Client: The target is a Cullin N-terminal domain-containing protein from Mesangiospermae: MGSMERYEADFEMFFLQETASYYSRRSSSWIQEYSCPEYMKKCEESLKKEKERVTHYLHSTTEPKLVEIVQTHLLVLVAKQLLEKEHSGCSALLRDGKVDDLSSMYRLYHTIPKGLEPVVEAFRLHVTAEGNALIKQAEDAATSGSVEEEVLVKKIIDLHDKYMVYVTDCFQNNTLFHKALKEAFEIFCNKKVAGSSSAELLATFCDNLFSKAGNDKSNDESTIESTIDNVNVFF

The starting nanobody, numbered sequentially along its chain, is: QVQLVESGGGLVQAGGSLRLSCAASGITDNIVLFAWYRQDPGKQRALVARIFSSGFAEYDDSVKGRFTISRDNAKNTVHLQMNSLKPEDTAVYYCNALSFTRLAEYWGQGTQVTVSS

Structure prediction before any mutation:
């Protein structure tokens, strides 16, 4: 009891304060100097090094306090600057298919209490923006001529499948990302194109698939069921 | 949305003490830290102290040993105990919260602290 209280009062508190000062300075420099992927690599290296320091030299009860300080200065306080970097932030990584970098982002933030929330928000906003762009293209086509409804529905399904792969491969099927994907699709699929919402068009497309099922019993049965399940989520 | 309401400011003689309080209301589940800032006229707000969810606190060098930040997670309140006050501590003090929801930073309205010599 007494020796632990002396460790905490005489050494640990001073060590943690100096560590906070160090990572405050490093984050300020690194956020300006490095891309988001390069910055995240520095974060992973720093967390590894600090955990090794605890293993070799410190009392094990110091580790959660030390990890919290490092995460706060390297990840929490700079989260907006990091995730929103114009050329390398979360949206850019999603646009460019940077699966390993997105996986690293997930690993770094998921261990912080509520730490995934800003990543989930960035994902939801990105998917919503891409969906809105798809709907805008369909509106422009309707102004210039007829809307090819089957083509639009297929593009919406393809977009959903694309981002579902990110949820599985980068974000470990975390339910927050599944919910974010659903929310993004609810937003843009309920916009009207040529007098019908995208949700109404999806429903019509599924009805046509059912009427054709008796003539086309190929491997597409699992695809049809998956499509119906996706559409039902939106109604 | 988070709303922050400060209290406890006022006029005190040098060497005296004040206790500032800040109550957080609304959707507070994603608040990751609280802080107190202070602002001299014509200057940017400067950090005085911040406190993590674990209770670990960081202080500006000018207030170390004199000020103590504390947090009551059950009541969603944060406090700044200010002892051995100096005329240089005269400022508007702001409560600040960082939330992971939309990466939002929330500010209170501010409370005036005036330390007379």
């Amino acid at each position: 009891m007494g020796s632990m209280e002396r460790y905490e009062a005489d050494f640990e508190m001073f060590f943690l304060q100096e560590t906070a000062s160090y990572y405050s300075r490093r984050s300020s420099s690194w956020i300006q100097e490095y891309s988001c992927p390069e910055y995240m690599k520095k974060c992973e290296e720093s967390l590894k090094k600090e955990k090794e320091r605890v293993t070799h030299y410190l009392h094990s009860t110091t580790e959660p306090k030390l990890v919290e300080i490092v995460q706060t200065h390297l990840l929490v306080l700079v989260a907006k600057q990091l995730l929103e970097k114009e050329h390398s932030g979360c949206s850019a990584l999603l646009r460019d298919g940077k699966v390993d970098d997105l996986s690293s982002m997930y690993r770094l933030y998921h261990t912080i209490p509520k730490g995934l929330e800003p990543v989930v928000e960035a994902f939801r906003l990105h998917v919503t923006a891409e969906g809105n762009a798809l709907i805008k293209q369909a509106e422009d086509a309707a102004t210039s001529g007829s809307v090819e409804e089957e083509v639009l529905v297929k593009k919406i399904i393809d977009l959903h499948d694309k981002y579902m792969v990110y949820v599985t491969d980068c974000f470990q099927n975390n339910t927050l990302f599944h919910k974010a994907l659903k929310e993004a699709f609810e937003i843009f699929c309920n916009k009207k194109v040529a007098g019908s919402s995208s949700a109404e068009l999806l429903a019509t497309f599924c009805d046509n698939l059912f009427s054709k099922a008796g003539n086309d019993k190929s491997n597409d049965e699992s695809t049809i069921e998956s499509t119906i399940d996706n559409v039902n989520v939106f109604f | 949305q988070v709303q922050l309401v400060e209290s406890g400011g006022g006029l005190v003689q040098a060497g005296g003490s004040l206790r500032l309080s800040c109550a957080a209301s609304g959707i507070t589940d994603n608040i990751v830290l609280f802080a107190w800032y202070r602002q001299d006229p014509g200057k940017q707000r400067a950090l005085v102290a911040r406190i993590f969810s674990s209770g670990f606190a960081e202080y500006d060098d000018s207030v170390k040993g004199r000020f103590t930040i504390s947090r009551d997670n059950a009541k969603n309140t944060v406090h700044l105990q200010m002892n051995s006050l100096k005329p240089e501590d005269t400022a508007v003090y702001y409560c600040n919260a960082l939330s992971f929801t939309r990466l939002a930073e929330y500010w209170g309205q501010g409370t005036q602290v005036t330390v007379s010599s």

Consultant: All structures and binding outcomes here are computed predictions rather than measurements.

Client: The first trial changes the binder by S54H+L98I. What happens?

Consultant: The pair is predicted to bind much more weakly. Originally, S54 in CDR2 hydrogen-bonds to target E68, while L98 in CDR3 grazes target V76 and L77. The variant has no reliable placement. Histidine may be too bulky to replace serine's small hydroxyl, but either change could be responsible.

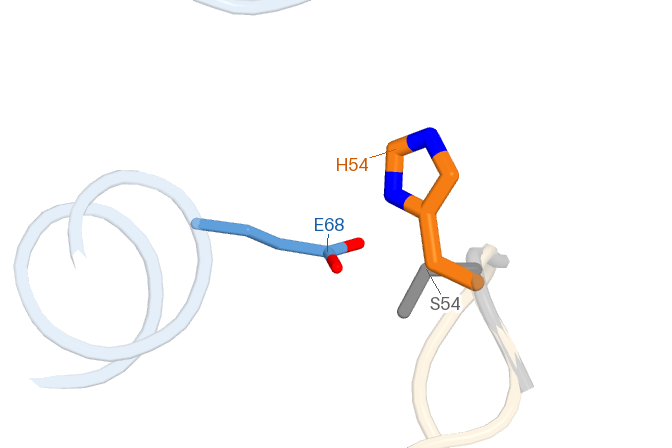
S54H is shown beside target E68, with the old side chain gray, the new one orange and target residues blue. The close-ups each come from a single predicted structure, whose polar contacts are dashed; the text goes by what most predictions agree on, which may be fewer bonds.

Client: What about R50K in CDR2?

Consultant: It is expected to reduce affinity sharply. R50 only brushes target L77, yet with lysine the model cannot settle on a binding arrangement. Both residues are positive, and that faint contact does not explain the loss.

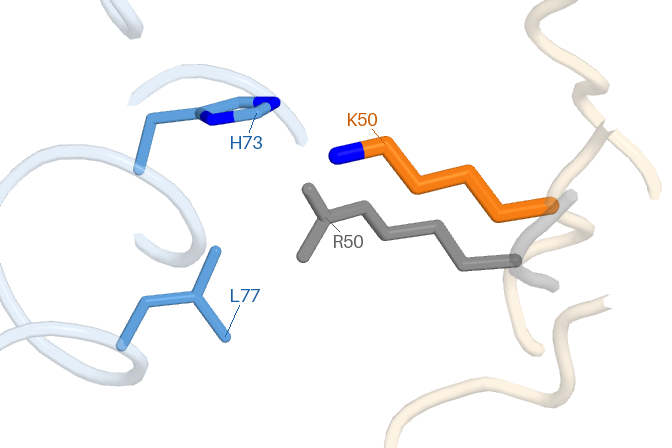
R50K is shown with target H73 and L77.

Client: And F100S in CDR3?

Consultant: That is computed to be strongly unfavorable. F100 lies against target V76, I112, K114, G115 and P118, whereas the serine variant cannot be placed reliably. A small polar residue probably cannot cover this largely nonpolar patch.

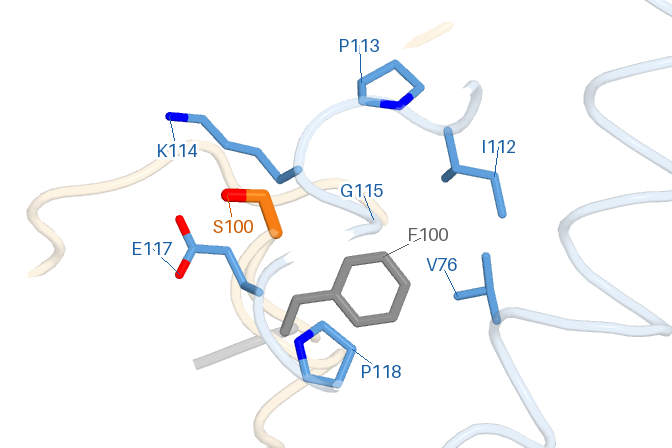
F100S is laid onto the earlier pose, near target V76, I112, K114 and P118.

Client: How does F100I compare with the start?

Consultant: Predicted affinity is about the same, so the change is not kept. Isoleucine retains only target V76 and P118. Elsewhere, binder D29 gains a salt bridge to target K114, and binder L33 meets target T72 and L77. Binder R102 loses its salt bridge to target E121 but escapes the like charge of target R124. These gains and losses may cancel.

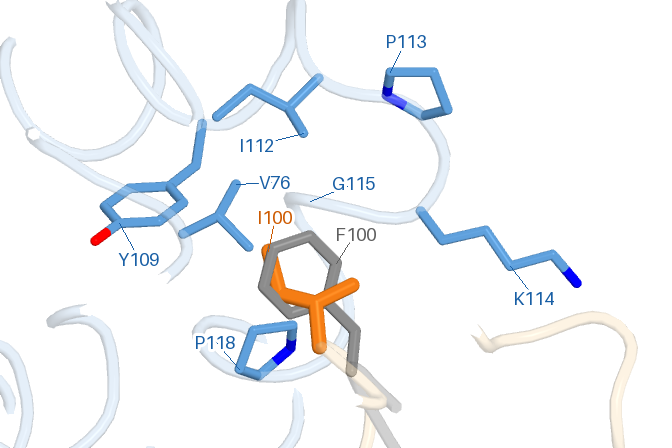
F100I is shown among target residues including V76, K114 and P118.

Client: What does L103I do?

Consultant: It makes the nanobody far less likely to bind, by the model. L103 in CDR3 rests against target A79, K80 and P118, and no dependable complex emerges with isoleucine. Both are hydrophobic, so branching closer to the backbone may spoil the fit.

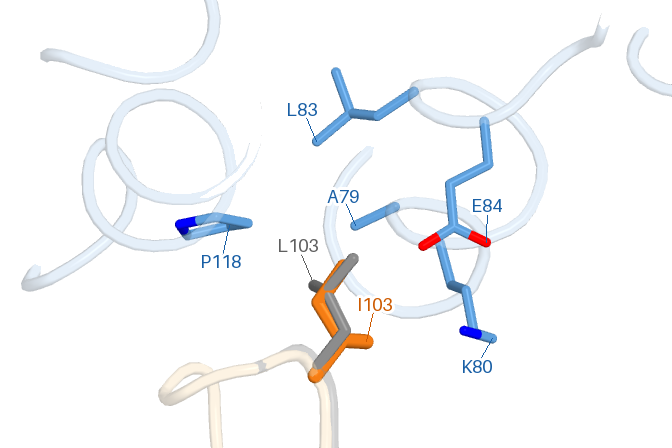
L103I is shown with target A79, K80, L83, E84 and P118.

Client: And L103K?

Consultant: It is predicted to bind more weakly. Lysine gives up leucine's contacts and finds no lasting partner, although binder F56 gains target A20. A positive charge may be poorly suited to packing beside target K80.

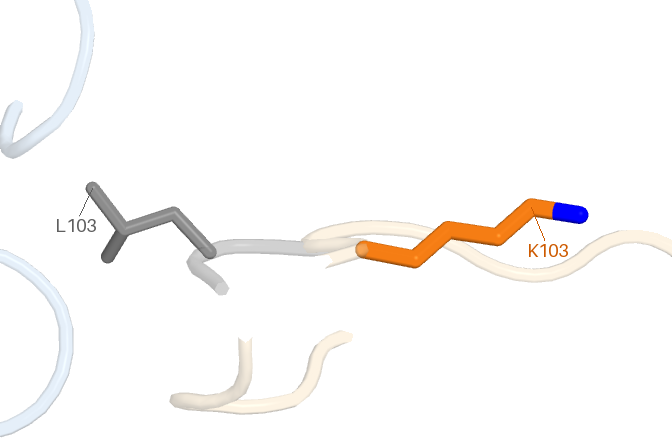
L103K is shown with the old binder laid onto the new pose and no target residue close enough to draw.

Client: What comes of V32A in CDR1?

Consultant: It is expected to enhance affinity greatly, and this becomes the best design so far. Valine skims target V76 and P113, while alanine skims only V76. The gains are elsewhere: binder L33 packs against target L77, binder E58 packs against target H73, and binder R102 no longer sits near target R124. Trimming this side chain may let the surrounding surface seat better.

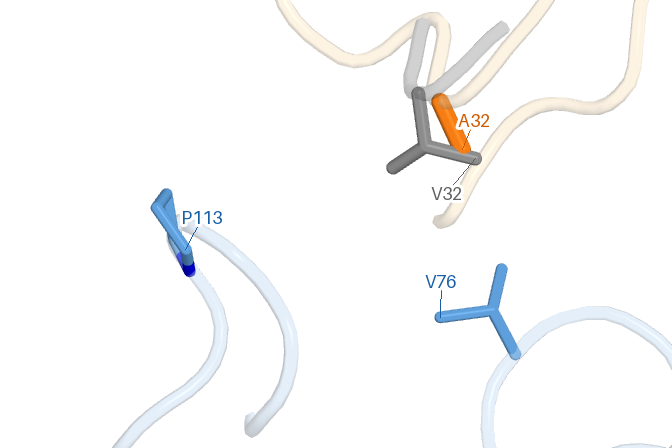
V32A is shown with target V76 and P113.

Client: With V32A carried forward, how does F56I fare?

Consultant: It is computed to be highly unfavorable. Isoleucine still meets target L16, Q17, A20 and I69, as F56 does, but the binder shifts. Its F52 leaves target E68, I69 and T72 for H73 and L77, and its F100 picks up target A79. The broad ring at 56 may hold CDR2 in register on these helices.

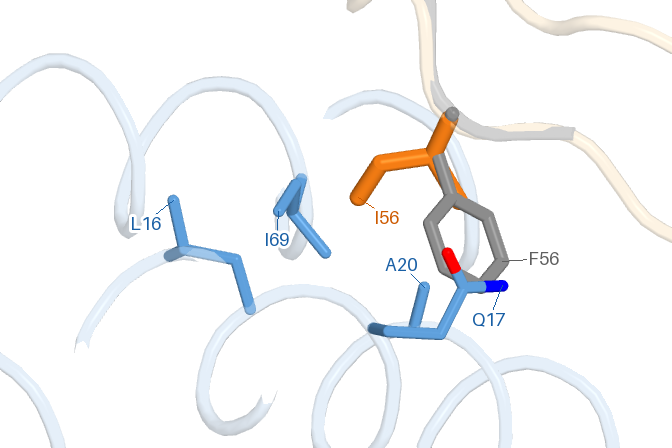
F56I is shown near target L16, Q17, A20 and I69, with the old binder laid onto the new pose.

Client: What about D29E in CDR1?

Consultant: Predicted binding is much weaker. Aspartate lightly touches target K114, while the longer glutamate holds no stable contact despite its identical charge. Binder F100 trades target K114 for A79 and Y109, binder T101 gains target E117, and binder E58 loses its packing against target H73. The cost may lie in this rearrangement.

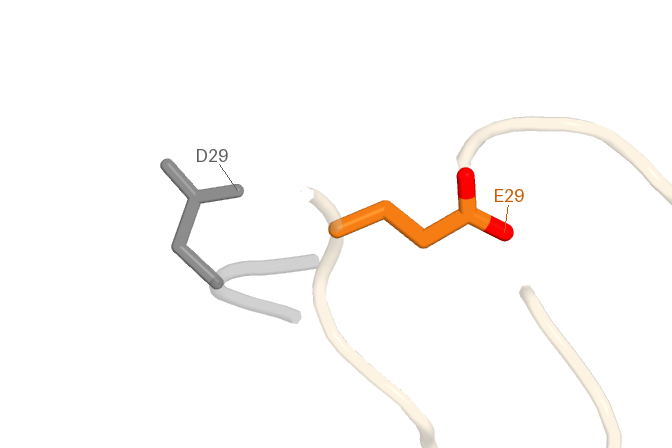
D29E is shown with no target residue near enough to draw.

Client: And F100M?

Consultant: Expected affinity is essentially unchanged, so phenylalanine stays. Methionine keeps target V76, K114, G115 and P118 and exchanges I112 for Y109, while binder T101 gains a hydrogen bond to target E117. As with isoleucine, this suggests that nonpolar bulk can stand in for the aromatic ring.

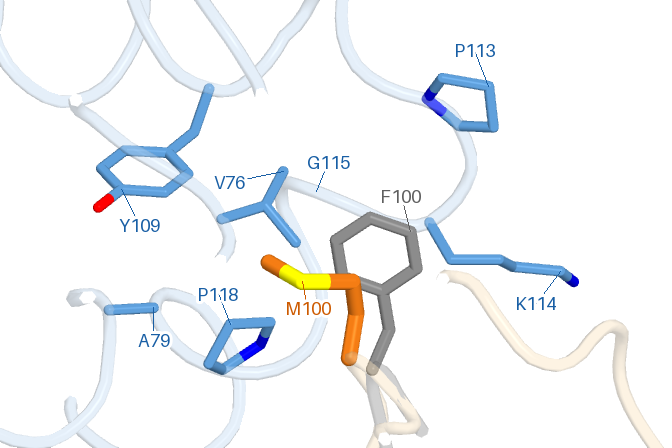
F100M is shown among target residues including V76, Y109, K114 and P118.

Client: How does N30S turn out?

Consultant: It is expected to reduce affinity substantially. N30 in CDR1 makes glancing contact with target K114 and E117, whereas the shorter serine has no consistent partner. Binder E58 again loses its packing against target H73, so the effect may extend beyond this loop.

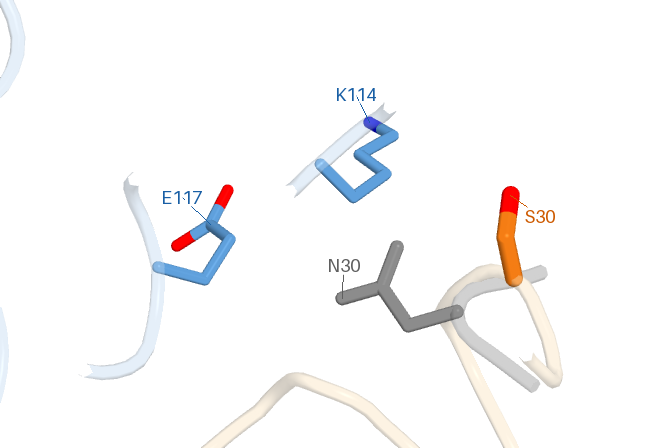
N30S is shown with target K114 and E117.

Client: What happens with S54P+F56P?

Consultant: By the model, the pair is much less likely to bind. S54 hydrogen-bonds to target E68 through both backbone and side chain, and proline has neither an amide hydrogen nor a hydroxyl. The binder sits differently, with its P54 grazing target D10 and F11 and its P56 against target R6 and Y7. Lost bonds, the missing ring or a constrained backbone could each contribute.

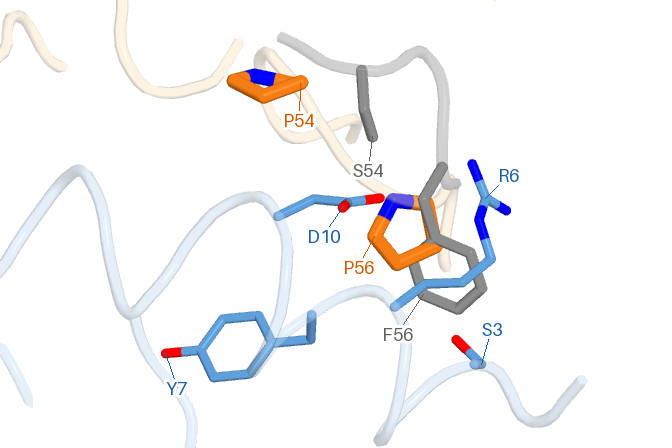
S54P+F56P is shown near target S3, R6, Y7 and D10, with the old binder laid onto the new pose.

Client: And R50K, now alongside V32A?

Consultant: It is predicted to bind far more weakly. Here R50 packs against target L77, and lysine leaves the binder's placement uncertain. Arginine's longer reach or flat guanidinium group may supply something that charge alone cannot.

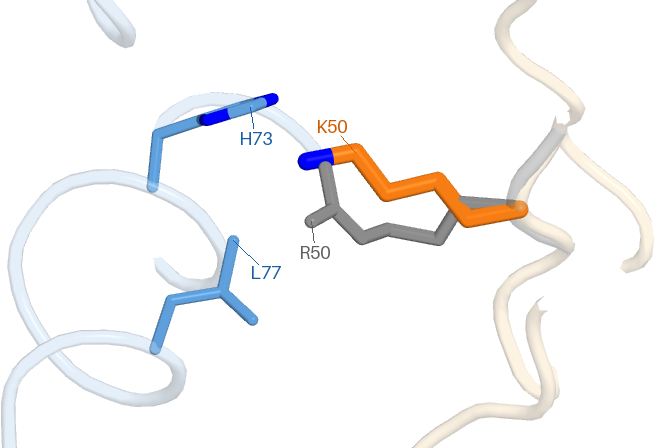
R50K is laid onto the earlier pose beside target H73 and L77.

Client: What does S53P+F100L do?

Consultant: It is predicted to bind more tightly, and both changes join V32A in the best design so far. Proline, like serine, just brushes target E68. Leucine keeps target V76 and K114 but gives up packing against I112, G115 and P118. Meanwhile, binder L33 gains target V76, binder L103 gains target L83, and binder T101 hydrogen-bonds to target E117. Proline may steady CDR2, or leucine may let its neighbors approach, but neither change is tested alone.

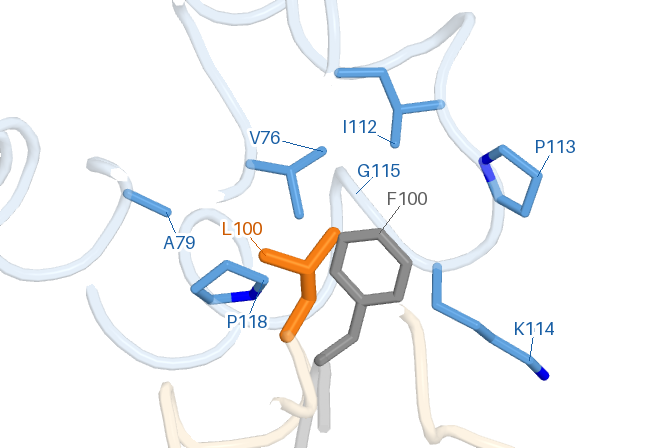
F100L is shown among target residues including V76, K114 and P118.

Client: From there, what about S54E+F56T?

Consultant: That is computed to be very unfavorable, with no trustworthy placement. Beforehand, S54 bonds to target E68 and F56 covers target M13, L16, Q17, A20 and I69. Glutamate may repel E68, and threonine may be too small for that surface, though their effects cannot be separated.

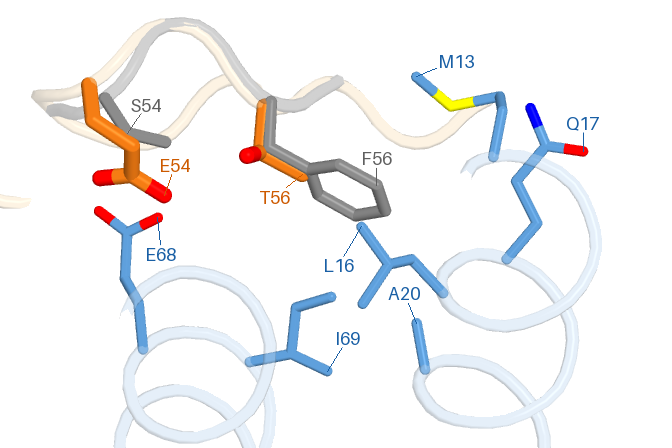
S54E+F56T is laid onto the earlier pose near target M13, L16, Q17, A20, E68 and I69.

Client: How does R50K fare in this background?

Consultant: It is again expected to reduce affinity greatly. Arginine lies against target L77, while the lysine variant yields no convincing complex. The same result across these backgrounds suggests a preference for arginine's shape.

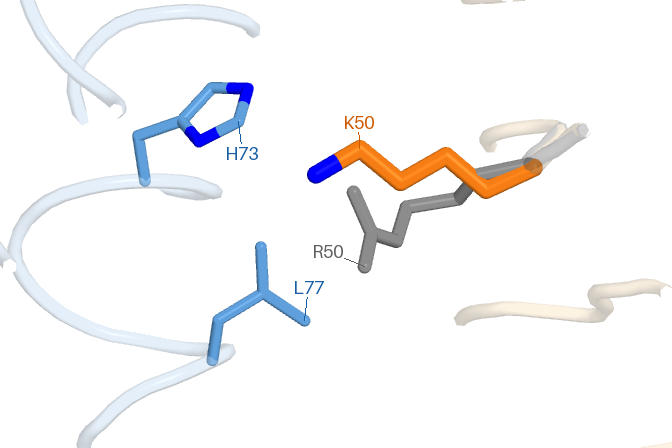
R50K is overlaid on the earlier pose with target H73 and L77.

Client: And L33F+L98Y?

Consultant: The pair is predicted to bind much more weakly. L33 spans target T72, V76 and L77, but phenylalanine keeps only L77. Tyrosine at binder position 98 keeps target V76 and hydrogen-bonds to its backbone, but loses L77. Elsewhere, packing by binder E58, L100 and L103 against target H73, K114 and L83, respectively, disappears, although binder L100 and T101 gain packing against target P118 and E117. The larger rings may crowd the interface, outweighing the new bond.

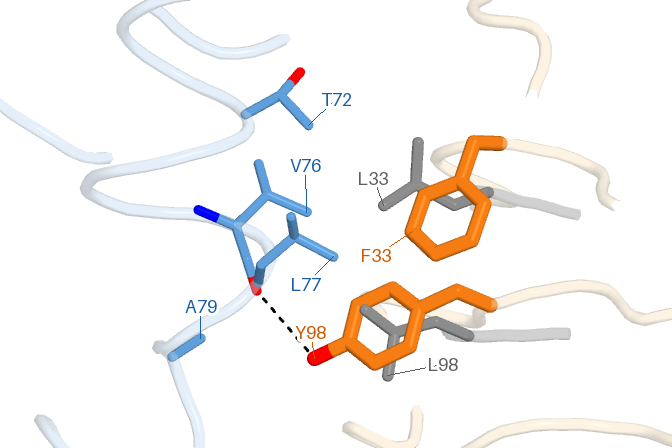
L33F+L98Y is shown with target T72, V76, L77 and A79.

Client: Which design is best overall?

Consultant: V32A+S53P+F100L, which has a confidently modelled interface and is predicted to bind far more tightly than the start: QVQLVESGGGLVQAGGSLRLSCAASGITDNIALFAWYRQDPGKQRALVARIFPSGFAEYDDSVKGRFTISRDNAKNTVHLQMNSLKPEDTAVYYCNALSLTRLAEYWGQGTQVTVSS

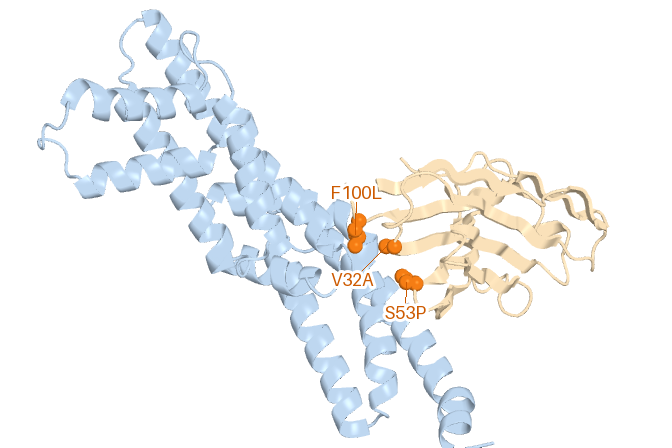
The final complex shows the target in pale blue and the binder in pale orange, with the V32A+S53P+F100L side chains as orange spheres.

Client: So what does this target want from a binder?

Consultant: The predictions favor closely fitted nonpolar packing along the target's helices, supported by hydrogen bonds. In the binder's CDR2, that means aromatic F52 and F56 around target I69, a small hydroxyl at 54 for target E68, E58 for target H73, and arginine at 50 against target L77. Binder leucines 33 and 98 cover target V76 and L77, while leucine 103 fits near target A79 and P118. Binder position 100 accepts several sizable hydrophobic residues, with leucine favored in combination with P53. Small alanine is preferred at binder position 32, while binder N30 and T101 meet target K114 and E117.

The predictions disfavor serine at 100, isoleucine or lysine at 103, losing the ring at 56, and paired aromatics at 33 and 98. Replacing S54 also looks risky, though it is only changed in pairs. Even the conservative changes R50K, D29E and N30S are expected to reduce affinity sharply, so neither chemical similarity nor a light contact makes a position safe to change.